How does a small protein grip a surface where oily and charged groups lie side by side? The target, a transcriptional regulator that senses organic peroxides, presents prolines and leucines among threonines, aspartates and arginines. A binder has to cover the nonpolar groups while compensating the polar ones for any water it displaces.

The target sequence is: MTDELALDKQLCFALYAASRATTAVYRPLLDELGLTYPQYLVMLVLWERDGRGVREIGDELDLDTGTLSPLLKRMEGLGLLERRRQSDDERRVLIHLTDAGHDLHEPALAVPRRLAGCSGLPTEELLALRSTLKRLTLELRSGATPTDDSTTSSTYTGRNP

The starting design, a 91-residue minibinder, is: MKEKIKKLGVSKETEELIEEAVEFFQEYVDQLEDEEELEDFLEFIKEFVESALEKGEKPEEFRDRFIYGPEGEMFISEFIKEKKKEKKKKQ

All structures and binding effects described here are predicted by computation, and none is measured in a laboratory. Each trial makes a pair of edits to the parent sequence, meaning the best binder so far, and the outcome belongs to the pair.

What happens when the starting design receives F48L/R65I?

The variant ranks lower and is set aside. In the parent sequence, Phe48 on helix 3 rests against target Thr67 and Pro70, while Arg65 on helix 4 forms a salt bridge with target Asp64 and a hydrogen bond to target Thr67. The variant cannot be placed reliably, but leucine offers less surface than phenylalanine, and isoleucine can make neither polar link.

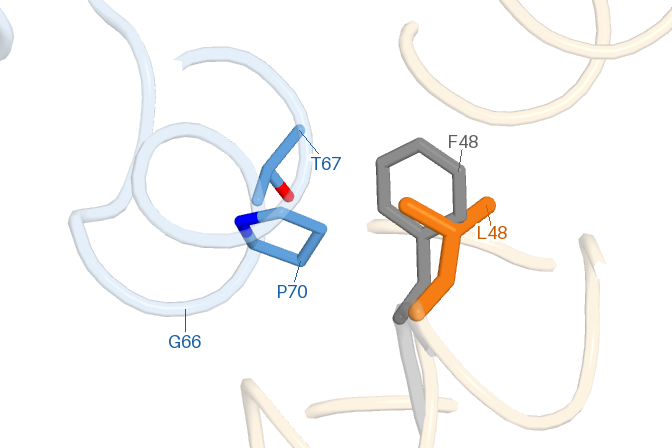
F48L is overlaid on the parent pose near target Gly66, Thr67 and Pro70, with the old side chain gray, the new one orange and target residues blue. The close-ups each come from a single predicted structure, whose polar contacts are dashed; the discussion ignores those that don't recur across predictions.

How does R65N/E82I fare?

It is computed to be unfavorable. Binder Glu82, on helix 5, touches target Thr36 and pairs with target Arg74, so both edits remove a charged partner. The new arrangement is uncertain, though asparagine is probably too short to reproduce the links of binder Arg65.

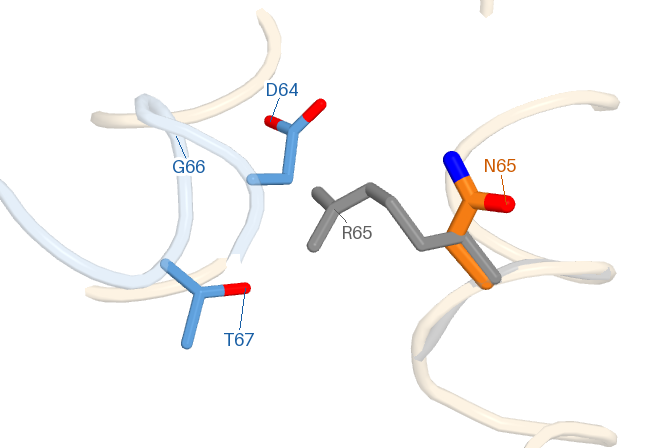
R65N is overlaid on the parent pose beside target Asp64, Gly66 and Thr67.

What does E71M/E82K do?

The pair is predicted to be deleterious. Binder Glu71, on helix 5, lies against target Leu63 and Thr67, hydrogen bonding to that threonine and to the backbone of target Asp64. No dependable complex emerges, plausibly because methionine cannot replace those bonds and lysine brings positive charge toward target Arg74.

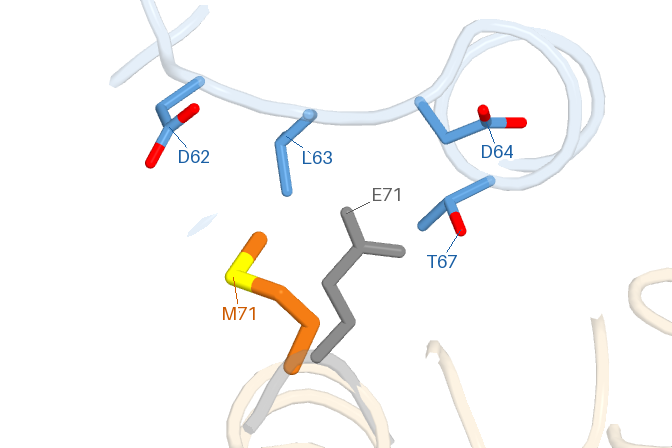
E71M is laid onto the parent pose near target Leu63, Asp64 and Thr67.

And E78A/K85R, both on helix 5?

This variant also ranks lower. Binder Glu78 leans on target Thr36, and binder Lys85 only grazes target Asp31. Alanine gives up reach and charge, whereas arginine stays positive, but without a trustworthy model of the variant the cause remains open.

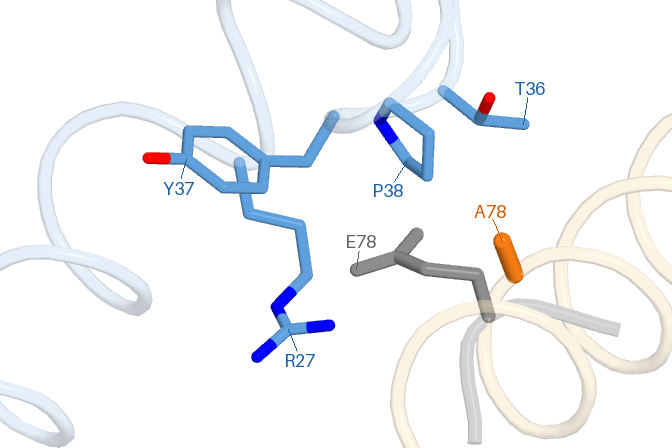
E78A is shown with target Arg27, Thr36, Tyr37 and Pro38.

What is the effect of E71I/F75Y?

The effect is computed to be unfavorable. Binder Phe75, on helix 5, sits in a largely nonpolar patch formed by target Pro38, Leu63, Thr67 and Leu71. The variant's placement is unresolved. Tyrosine's hydroxyl may be costly to bury there, and isoleucine cannot supply the hydrogen bonds of binder Glu71.

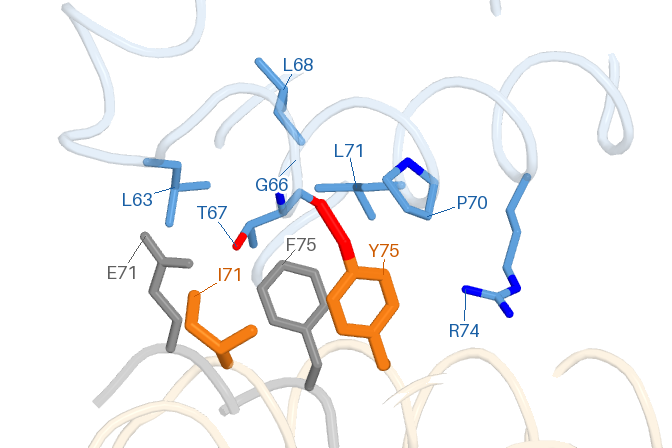
F75Y and E71I appear with target residues including Leu63, Thr67, Pro70 and Leu71.

Where does F75W/K81Q rank?

It ranks lower than the parent sequence. Glutamine removes the positive charge that binder Lys81, on helix 5, holds against target Arg27, which in principle eases repulsion. Tryptophan, however, may be too bulky for the patch that binder Phe75 occupies. No reliable structure is available to check either idea.

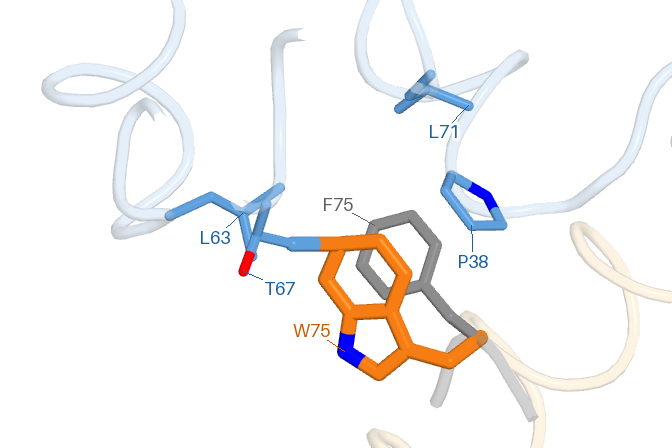
F75W is shown among target Pro38, Leu63, Thr67 and Leu71.

What follows from E71Q/E82S?

These edits are predicted to be deleterious, and the starting design remains the parent sequence. Glutamine keeps the shape of binder Glu71 but loses its charge, which could weaken the bonds to target Thr67 and the Asp64 backbone. Serine is probably too short to follow binder Glu82 to target Thr36. The variant's own contacts are uncertain.

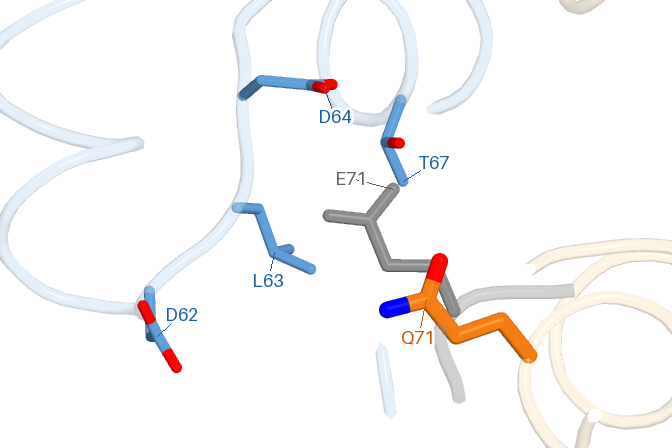
E71Q appears beside target Asp62, Leu63, Asp64 and Thr67.

How does K55H/D64K compare?

It ranks higher and becomes the parent sequence. On helix 3, binder Lys55 touches target Thr65 and Gly66, while the histidine replacing it touches only the threonine. Binder position 64, on helix 4, has no steady target contact as either aspartate or lysine. Elsewhere, binder Phe44 gains packing against target Arg74, and binder Glu82 loses its salt bridge to that arginine, so the bridge appears dispensable. Contacts at the edited positions do not explain the gain.

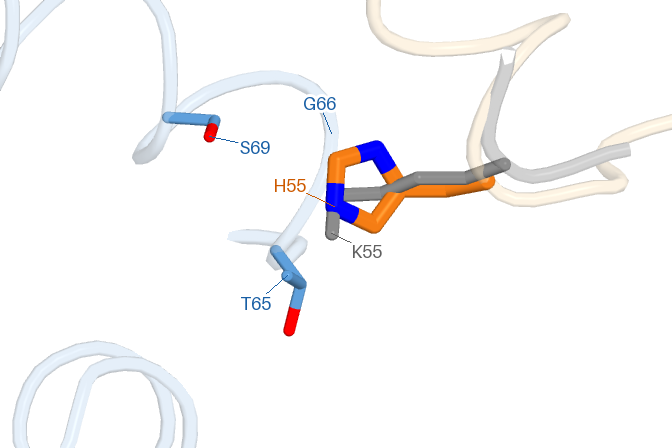
K55H is shown near target Thr65, Gly66 and Ser69.

What does F44L/A52V do to this parent sequence?

It is computed to be strongly unfavorable. Both positions lie on binder helix 3, where Phe44 meets target Arg74 and Ala52 just brushes target Gly66. The variant finds no convincing placement. Leucine lacks the flat ring that suits an arginine neighbor, and branched valine may crowd the target backbone.

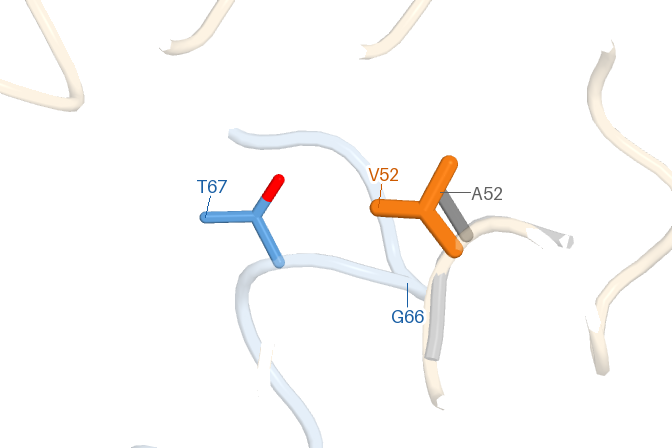
A52V appears with target Gly66 and Thr67.

What about E23D/S51V?

This pair ranks far lower. Binder Glu23, on helix 2, makes no lasting target contact, but binder Ser51, on helix 3, hydrogen bonds to the backbone of target Gly66 and touches target Pro70. Valine has no hydroxyl for that bond, and aspartate may destabilize its helix. Both explanations are inferences, since the variant's binding geometry is undetermined.

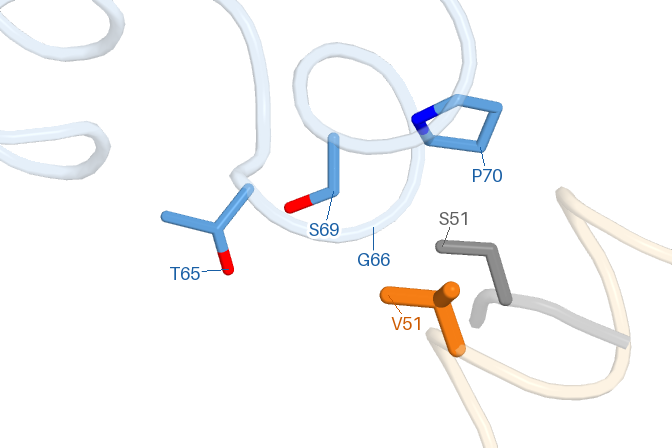
S51V is drawn with target Thr65, Gly66, Ser69 and Pro70.

How does the binder respond to H55Y/E78L?

The change is predicted to be strongly deleterious. In the parent sequence, His55 contacts target Thr65, and Glu78 now forms a salt bridge with target Arg27 while resting on target Thr36 and Pro38. Leucine cannot pair with the arginine, and tyrosine may fit poorly beside Thr65, although the modelled complex is too uncertain to tell.

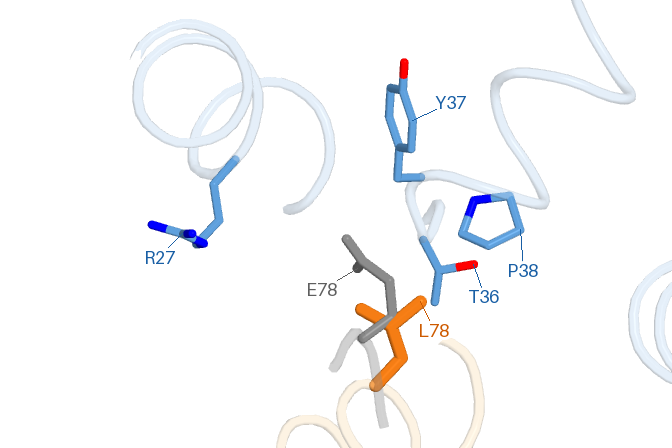
E78L is shown near target Arg27, Thr36, Tyr37 and Pro38.

What comes of E47N/E82K?

The result ranks far lower. Binder Glu47, on helix 3, only skims target Pro70 and Arg74, and binder Glu82 lies against target Thr36. These modest contacts hardly explain so large a drop, and the variant has no clear docking position. One possibility is that making the binder more positive here suits the site's arginines poorly.

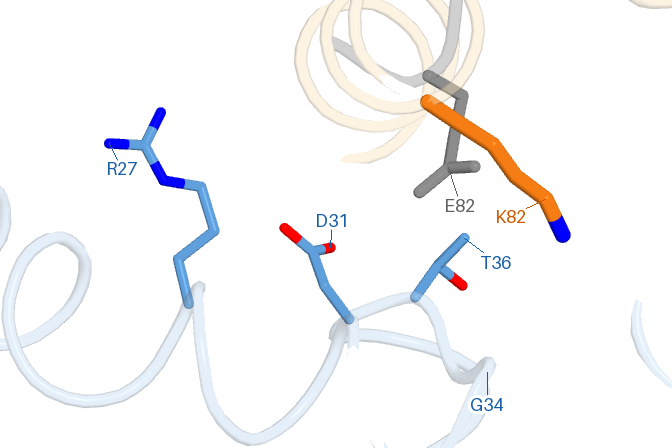
E82K appears with target Arg27, Asp31, Gly34 and Thr36.

Where does F48Y/M74F leave the design?

It is computed to be unfavorable, so the parent sequence stays. Binder Tyr48 keeps the phenylalanine's contacts with target Thr67 and Pro70, and binder Phe74, on helix 5, keeps the methionine's contacts with target Tyr37 and Pro38. Yet binder Arg65 loses its salt bridge to target Asp64, and binder Glu71 stops packing against target Thr67. The larger side chains may shift the interface enough to disturb other contacts.

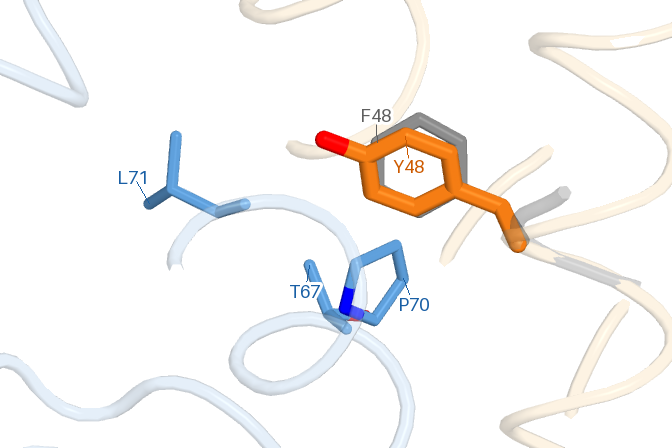
F48Y is shown beside target Thr67, Pro70 and Leu71.

What is predicted for E27Q/K81Y?

The pair is predicted to be strongly beneficial and is carried forward. Binder position 27, on helix 2, has no steady target contact before or after. Binder Tyr81 keeps the lysine's packing against target Arg27 and adds packing and a hydrogen bond with target Asp31. Binder Glu78 also gains a hydrogen bond to the backbone of target Tyr37. A neutral ring tipped with a hydroxyl plausibly suits an arginine next to an aspartate, though E27Q may contribute indirectly.

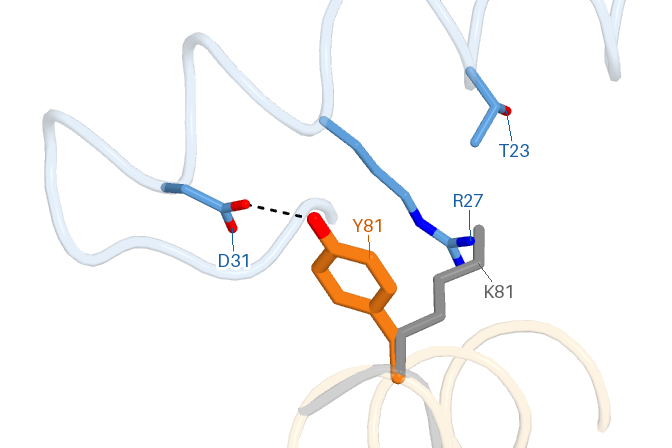
K81Y appears with target Thr23, Arg27 and Asp31.

How does S51L/E57H turn out?

It ranks far lower than the new parent sequence. In a binder loop, His57 replaces a glutamate close to the like-charged target Asp64, and both packs against and hydrogen bonds to that aspartate. Binder Leu51 still touches target Pro70 but loses the serine's packing and backbone bond with target Gly66, and binder Arg65 loses its hydrogen bond to target Thr67. Binder Glu47, Phe66 and Glu78 gain packing with target Pro70, Thr67 and Tyr37, respectively. The added contacts apparently cannot make up for the ones lost.

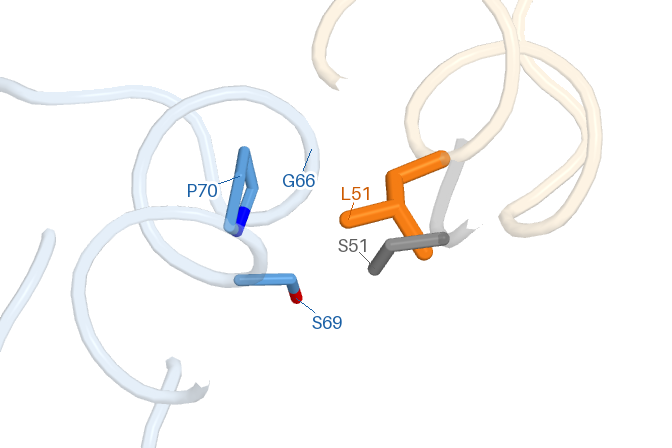
S51L is drawn near target Gly66, Ser69 and Pro70.

What happens with E71K/F75S?

These edits are computed to be strongly unfavorable. Lysine cannot accept the hydrogen bonds that binder Glu71 makes with target Thr67 and the Asp64 backbone, and serine would leave much of the patch beneath binder Phe75 uncovered. Either could explain why no credible bound arrangement is found.

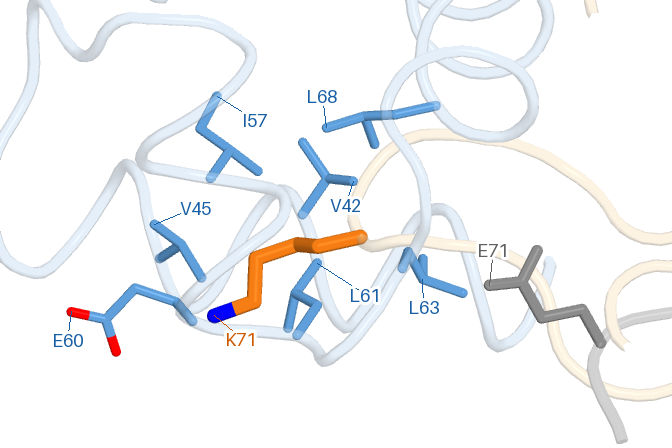
E71K is overlaid on the parent pose with target residues including Glu60, Leu61, Leu63 and Leu68.

How does F48L/S51L do?

It is predicted to be strongly deleterious and is dropped. Binder helix 3 gives up both the ring against target Thr67 and Pro70 and the hydroxyl bonded to target Gly66. The new contacts cannot be established, but the result suggests that hydrophobicity alone does not satisfy this stretch.

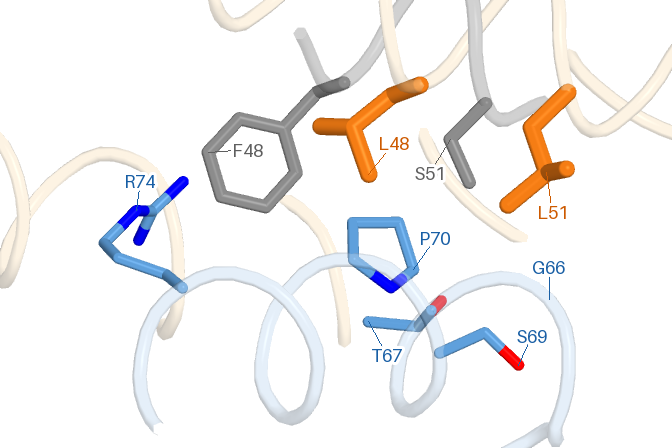
S51L and F48L appear with target Gly66, Thr67, Ser69, Pro70 and Arg74.

Which design is best overall?

The binder carrying E27Q/K55H/D64K/K81Y ranks far higher than the start, and its interface is predicted with confidence.

Its sequence is: MKEKIKKLGVSKETEELIEEAVEFFQQYVDQLEDEEELEDFLEFIKEFVESALEHGEKPEEFRKRFIYGPEGEMFISEFIYEKKKEKKKKQ

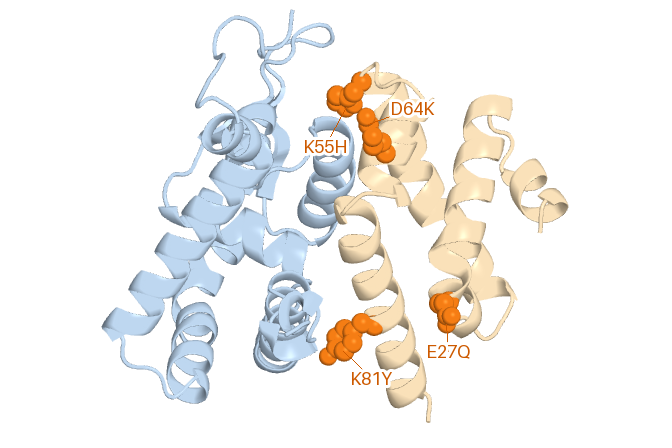
The whole final complex shows the target in pale blue and the binder in pale orange, with side chains that differ from the start as orange spheres.

What does this target want from a binder?

The predictions favor a closely fitted nonpolar center: binder Phe75 against target Pro38, Leu63, Thr67 and Leu71, binder Phe48 against target Thr67 and Pro70, and binder Met74 against target Tyr37 and Pro38. Beside it, they favor a small hydroxyl at binder position 51 for the target Gly66 backbone, with binder Arg65 and Glu71 bonding to target Asp64 and Thr67.

Toward the edges, the favored design offers acidic Glu78 to target Arg27 and the Tyr37 backbone, and neutral, aromatic Tyr81 to target Arg27 and Asp31. In the final model, binder Lys85 also pairs with target Asp31, binder Phe44 and Glu47 meet target Arg74 with a ring and an opposite charge, and binder His55 covers target Thr65 and Gly66.

The predictions argue against resizing the central phenylalanines or making them polar, putting hydrophobic residues in place of binder Ser51, and removing or reversing the charges at binder positions 65, 71, 78 and 82. Because the edits come in pairs, each of these single-position preferences remains an inference.